Biochemist: An exposed tryptophan in a target loop stands out at this site. The target is ribosome maturation factor RimP from Thermoproteaceae, or possibly one domain of it: MLLGLCLTRSILDYRPVAFLKSWGPYAKLTAVSGRSMYVRVLEGPCVGVSREVALSLYPYYGWGRMEIEAEFGVEPANPPKAVRAVMRVPFGISEAVVRRQLEGFPLYEGSVALEYLEHVEFGEVVHVEPHPGAVLVHETRLRLVEIPVEDDAVVFRIG

The starting binder is a nanobody, numbered sequentially rather than by an antibody scheme: QVQLVESGGRLVQTGGSLRLSCAASGDTSSIAATGWFRQAPGKEREFVAAIDWTGILTYYADSVAGRFTISRDNAKNTVALQMNSLKPEDTAIYYCAARVQRGHFTFTDYWGQGTQVTVSS

This is the structural model for those sequences.
Amino acid sequence: MLLGLCLTRSILDYRPVAFLKSWGPYAKLTAVSGRSMYVRVLEGPCVGVSREVALSLYPYYGWGRMEIEAEFGVEPANPPKAVRAVMRVPFGISEAVVRRQLEGFPLYEGSVALEYLEHVEFGEVVHVEPHPGAVLVHETRLRLVEIPVEDDAVVFRIG
Amino acid sequence: QVQLVESGGRLVQTGGSLRLSCAASGDTSSIAATGWFRQAPGKEREFVAAIDWTGILTYYADSVAGRFTISRDNAKNTVALQMNSLKPEDTAIYYCAARVQRGHFTFTDYWGQGTQVTVSS
């Protein structure tokens, strides 16, 4: 299936999302390389993939004038529910804020954009159980860690 | 940390062929893509070709499509650019670039020092 980039000009551009009319609430997208990811399926302004999905599956995106329509395998999926997730978040961002924005989305380790007080802040997903791609749900044990960003140390609080 | 070393740049005649090589060292396990860029005197650096870590996904600038081929040598952790039907307009310093994945959405790009290709008439 040929899919292009679908820009919403919202935080959804930074989420693992495919904008499709069917395939259920979740799908597995597979690039020609065989690399795959779970995505949430939403209706959007166009049919296509978010910027996050494009870069995740086609990592040289943006190096040339790539107005990419690329081949994707698309199949319905039931990604596991996340049992636990650990996130590093900027000062002032509560668990309630994180859950309002990320519940229902697959979680992948690395940088994550969050809207807070009319600003976009960046946190980090540090760990996801059972594996990356698991969906944040209300049952997920979500732990937020306030840690100074230093080159050599990270301290986790267990709770 | 990734270090990139280009090799193979030299003087060739119009219509000739040349193969450039890019060797990556350091923490290479997180390289998601490797590419070639070039910069001619008085011009901006421009994209030439890219290949992903599997070696399956390739992309070329229109100016080199059909003449240049990017490939991966899995055994030696190197990427090559085969340049055929060379033209004087291909004269440039050629830079290897590696896009290193830090998270599923976060990347850092590393650059080599470049290798000179000169195509004479």
């Amino acid at each position: 299936m040929l899919l292009g980039l679908c820009l919403t000009r919202s935080i959804l551009d930074y989420r693992p999302v495919a904008f499709l009319k069917s395939w259920g609430p979740y799908a597995k997208l597979t690039a020609v390389s065989g690399r795959s990811m779970y995505v949430r399926v939403l209706e959007g302004p166009c049919v296509g993939v978010s910027r996050e999905v494009a870069l995740s599956l086609y990592p040289y995106y943006g190096w040339g004038r790539m107005e990419i329509e690329a081949e994707f395998g698309v199949e319905p999926a039931n990604p596991p529910k996340a049992v636990r997730a650990v996130m590093r978040v900027p000062f002032g961002i509560s668990e309630a804020v994180v859950r309002r924005q990320l519940e229902g989305f697959p979680l992948y380790e690395g940088s994550v954009a969050l809207e807070y007080l009319e600003h976009v802040e960046f946190g980090e997903v540090v760990h996801v159980e059972p594996h990356p791609g698991a969906v944040l749900v209300h049952e997920t044990r979500l732990r937020l860690v306030e840690i100074p960003v230093e080159d050599d140390a990270v301290v986790f609080r267990i709770g | 940390q990734v270090q990139l070393v280009e090799s193979g740049g030299r003087l060739v005649q119009t219509g000739g062929s040349l193969r450039l090589s890019c060797a990556a060292s350091g923490d290479t396990s997180s390289i998601a893509a490797t590419g070639w860029f070039r910069q001619a005197p008085g011009k901006e650096r421009e994209f030439v070709a890219a290949i992903d870590w599997t070696g399956i996904l390739t992309y070329y600038a229109d100016s080199v499509a059909g003449r240049f081929t990017i490939s991966r040598d899995n055994a030696k952790n190197t990427v090559a650019l085969q340049m055929n039907s060379l033209k004087p307009e291909d004269t440039a310093i050629y830079y290897c670039a590696a896009r290193v994945q830090r998270g599923h959405f976060t990347f850092t790009d590393y650059w080599g020092q470049g290798t000179q290709v000169t195509v004479s008439s």

Structural biologist: That tryptophan is the target's W63, surrounded by binder residues including F37, F47, A50, R99 and D109. Every structure and binding effect here is computed, not measured.

Biochemist: What does G103→R do in the binder's CDR3?

Structural biologist: Computed binding stays about level. Glycine only grazes the target's G110, and arginine merely brushes its S111, D152 and V154, forming no salt bridge. The starting design remains the incumbent, the best so far.

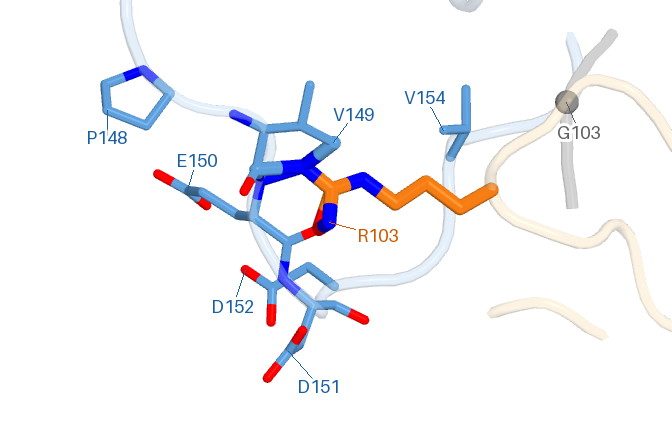
G103→R near target D152 and V154, with the old binder overlaid on the new pose, the old side chain gray, the new one orange and target residues blue. The close-ups each come from a single predicted structure, whose polar contacts are dashed; the text goes by what most predictions agree on, which may be fewer bonds.

Biochemist: And A33→I/I51→L/Y59→H/D109→Q?

Structural biologist: This variant scores below the incumbent and has no reliable pose. Previously, binder A33 rests against target Y60 and W63, I51 is peripheral, Y59 hydrogen-bonds to the target's R65 backbone, and D109 to its W63. Several contacts are at risk, so no single replacement takes the blame.

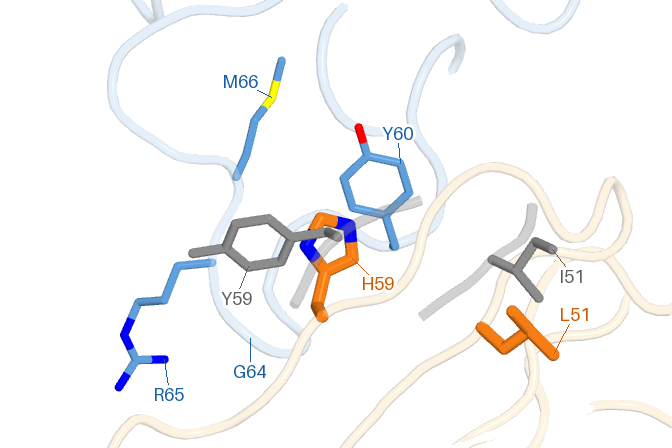
Y59→H and I51→L with target Y60, R65 and M66.

Biochemist: What about T34→D/L57→V/G103→R/H104→W?

Structural biologist: The modelled interaction gets stronger, making this the incumbent. Binder R103 now forms a salt bridge with target E124 and a hydrogen bond to the V125 backbone. At 104, histidine's hydrogen bond to target E52 gives way to a broad indole lying against R35, M37, S56, Y108 and E109, with backbone hydrogen bonds to E109 and S111.

In CDR2, V57 keeps leucine's contacts with target V32 and Y60, while position 34 in CDR1 stays marginal. Arginine alone made little difference, so it may need this new setting, but the credit belongs to the set.

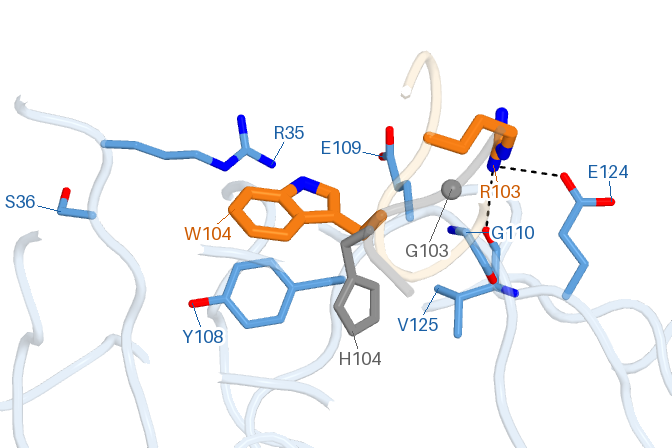
H104→W and G103→R with target R35, Y108, E109, E124 and V125.

Biochemist: How does A50→Y/W53→Y/A98→I/F107→V fare?

Structural biologist: It is heavily disfavored by the calculation, and its placement is uncertain. Binder W53 and A98 hardly reach the target, but A50 sits against its Y60 and W63, and F107 against its L55, P59, F156 and I158. Tyrosine might crowd the former spot and valine underfill the latter, though neither is isolated.

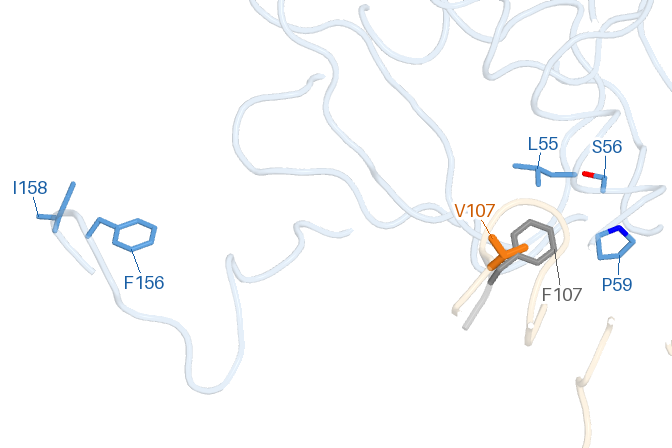
F107→V with target L55, P59, F156 and I158.

Biochemist: Take F107→P by itself.

Structural biologist: Computed binding goes down. The pose shifts, and proline retains only the contact with target L55, losing phenylalanine's wider packing and its backbone hydrogen bond to F156. Binder R103 also lets go of the target's V125 backbone. Proline's short, backbone-constraining ring probably suits this stretch of CDR3 poorly.

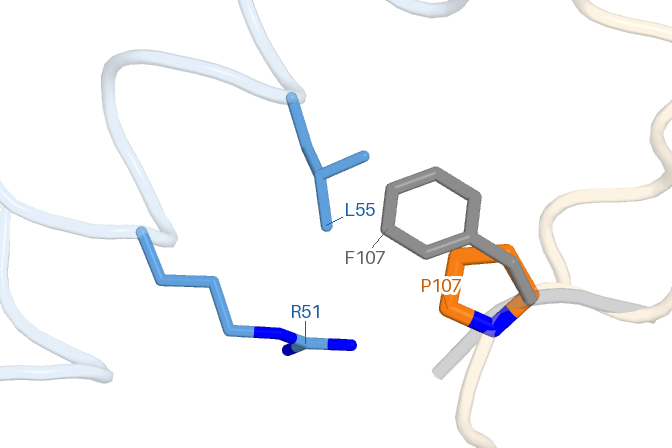
F107→P with target R51 and L55, the old binder overlaid on the new pose.

Biochemist: What happens with W53→S in CDR2?

Structural biologist: It is favored by the calculation and becomes the incumbent. Tryptophan only skims target S33, whereas serine hydrogen-bonds to target R35. Either that bond or shedding a bulky, little-used ring could explain the gain; this comparison cannot separate them.

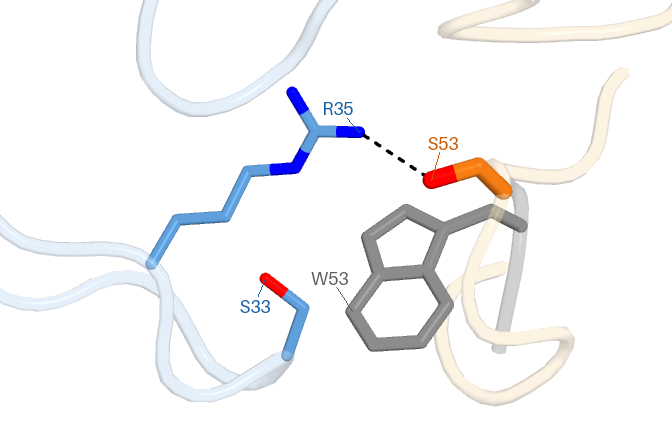
W53→S with target S33 and R35.

Biochemist: And F105→R in CDR3?

Structural biologist: The modelled interaction gets much weaker. Phenylalanine nestles among target M37, E52, Y108 and S111. Arginine gains a salt bridge to E52 and a hydrogen bond to the S111 backbone, but abandons M37 and Y108 and approaches the positively charged R157. Binder W104 also loses hold of target E109. The new polar bonds apparently cannot repay the lost aromatic packing.

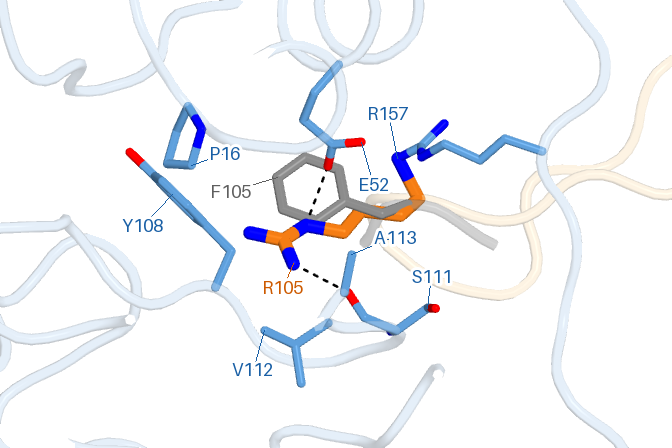
F105→R with target E52, Y108, S111 and R157.

Biochemist: What of S53→K/A98→M/R99→Q/R103→S?

Structural biologist: It is far less likely to bind, by the model, and no dependable pose emerges. The replacements remove binder R99, which hydrogen-bonds to the target's P59 and Y61 backbone, and R103, which pairs with target E124. They also enlarge the marginal A98 and put a positive charge where serine met target R35. Their separate costs are unknown.

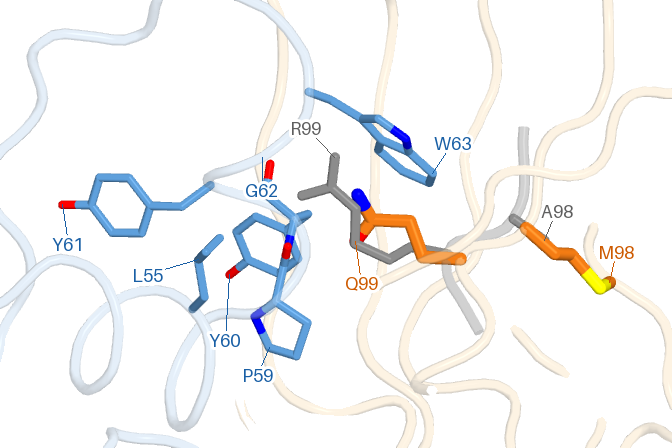
R99→Q and A98→M with target P59, Y61 and W63.

Biochemist: How about A33→P/G35→N/D52→E/R99→Y?

Structural biologist: That scores far below the incumbent, without a trustworthy pose. Binder G35 and D52 make only glancing contact beforehand, while A33 and R99 both engage target P59 and W63. Proline could distort CDR1, and tyrosine cannot copy arginine's hydrogen bonding, but these remain guesses.

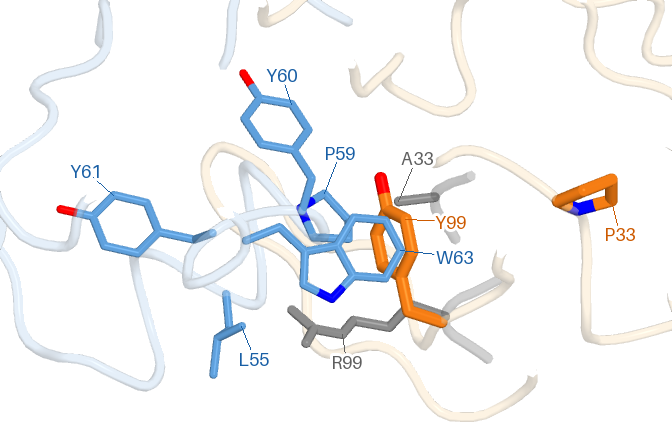
R99→Y and A33→P with target P59, Y60, Y61 and W63, the variant overlaid on the earlier design's pose.

Biochemist: What does S53→A do?

Structural biologist: Computed binding is essentially unchanged, and the incumbent keeps serine. Alanine loses the hydrogen bond to target R35 and makes no consistent contact. That bond therefore looks dispensable, and the earlier gain more likely came from removing tryptophan's bulk.

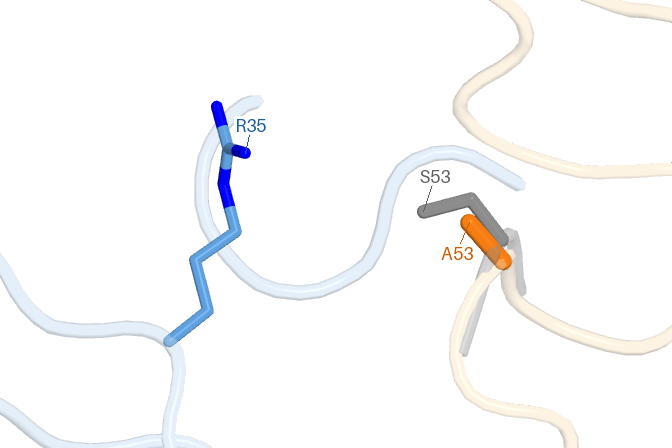
S53→A with target R35.

Biochemist: And D109→V in the binder's CDR3?

Structural biologist: Computed binding goes down sharply. Aspartate both touches target W63 and hydrogen-bonds to it; valine only touches it. A carboxylate can accept a bond from the indole NH, so this tryptophan seems to need a polar partner as well as hydrophobic cover.

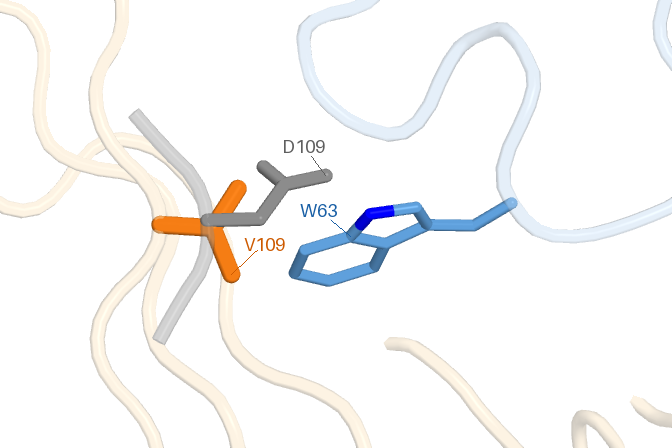
D109→V with target W63.

Biochemist: What about R103→S alone?

Structural biologist: It is disfavored by the calculation. Arginine lies against target G110 and pairs with E124, while serine just brushes E109, G110 and S111. Binder W104 also loses its backbone hydrogen bond to target S111. In this setting, the long, positive side chain does appear to contribute.

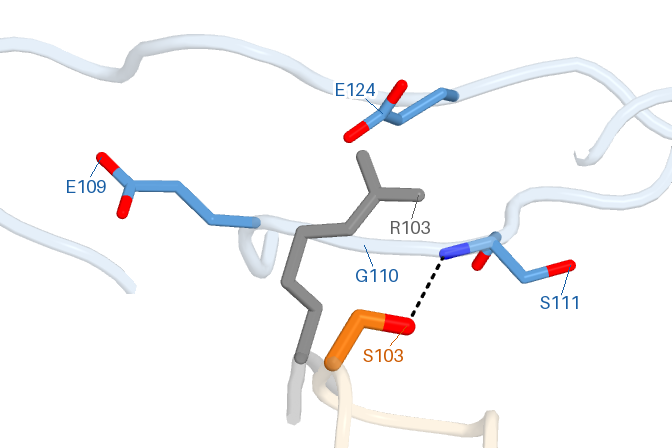
R103→S with target E109, G110, S111 and E124.

Biochemist: How does T106→V fare in CDR3?

Structural biologist: It scores above the incumbent and takes its place. Threonine scarcely meets target S111, whereas valine settles against it. The two are similar in shape, so exchanging a hydroxyl for a methyl may improve packing while reducing the cost of shedding water.

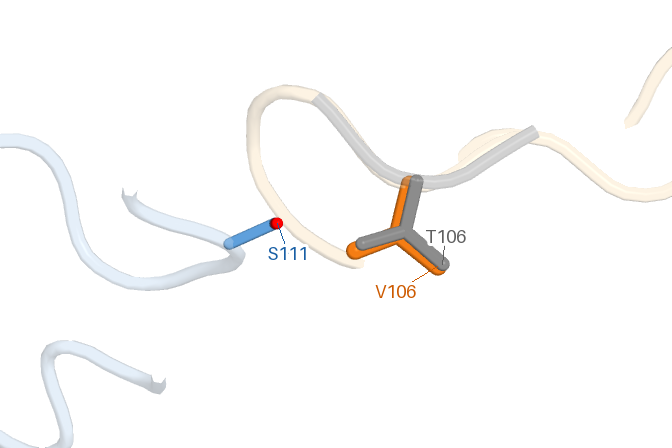
T106→V with target S111.

Biochemist: And next door, F105→V?

Structural biologist: By the model it is much less likely to bind, and its pose is unresolved. Valine is hydrophobic but presumably too short to span target M37, E52, Y108 and S111 as phenylalanine does. Together with the arginine result, this suggests that a large nonpolar ring suits the spot.

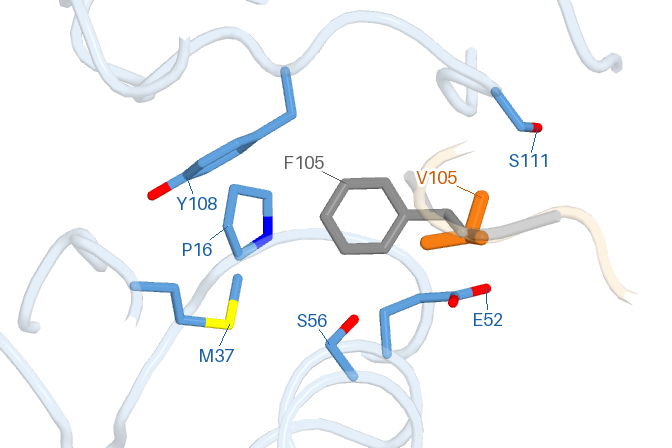
F105→V with target M37, E52, Y108 and S111, the variant overlaid on the earlier design's pose.

Biochemist: What does R99→V do in CDR3?

Structural biologist: The modelled interaction becomes far weaker. Valine touches target P59 and W63 but cannot make arginine's hydrogen bonds to the P59 and Y61 backbone. Binder D109 also loses contact with W63, so arginine probably both grips the target loop and helps position that aspartate.

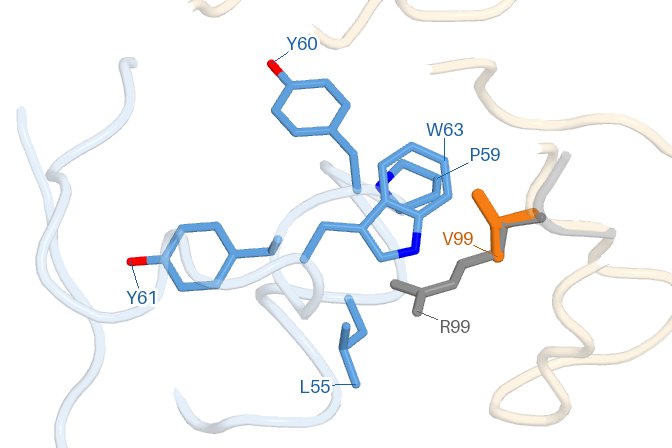
R99→V with target P59, Y61 and W63.

Biochemist: Which design comes out best overall?

Structural biologist: The one carrying T34→D/W53→S/L57→V/G103→R/H104→W/T106→V. Its computed binding is far above the start's, although the predicted interface is only moderately confident. Its sequence is: QVQLVESGGRLVQTGGSLRLSCAASGDTSSIAADGWFRQAPGKEREFVAAIDSTGIVTYYADSVAGRFTISRDNAKNTVALQMNSLKPEDTAIYYCAARVQRRWFVFTDYWGQGTQVTVSS

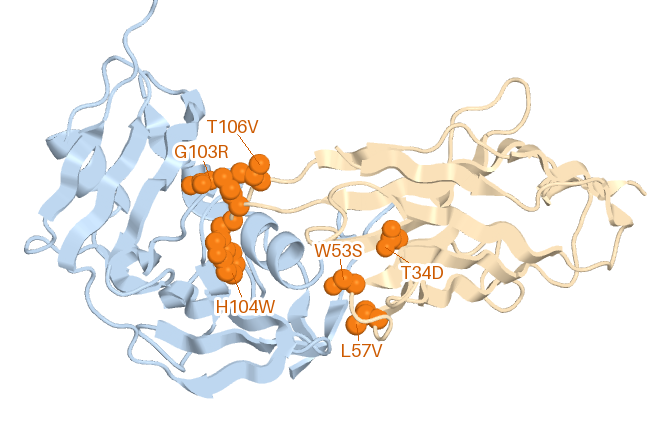
The final complex, with the target pale blue, the binder pale orange and side chains that differ from the start shown as orange spheres.

Biochemist: So what does this target want from a binder?

Structural biologist: The predictions favor enclosing the target's P59–W63 loop with framework F37 and F47 and small residues at binder 33 and 50, while binder R99 bonds to the loop's backbone and D109 to W63. Those supporting aromatics and alanines are suggested by their contacts rather than by single replacements.

Along CDR3, the predictions favor arginine at 103 for target E124, aromatic rings at 104 and 105 against target M37 and Y108, valine at 106 against target S111, and phenylalanine at 107 beside target L55. The tryptophan at 104 is supported only as part of a set. Binder position 53 does best small.

They argue against valine at binder 99, 105 or 109, serine at 103, proline at 107, and trading the ring at 105 for a positive charge, even one that gains a salt bridge.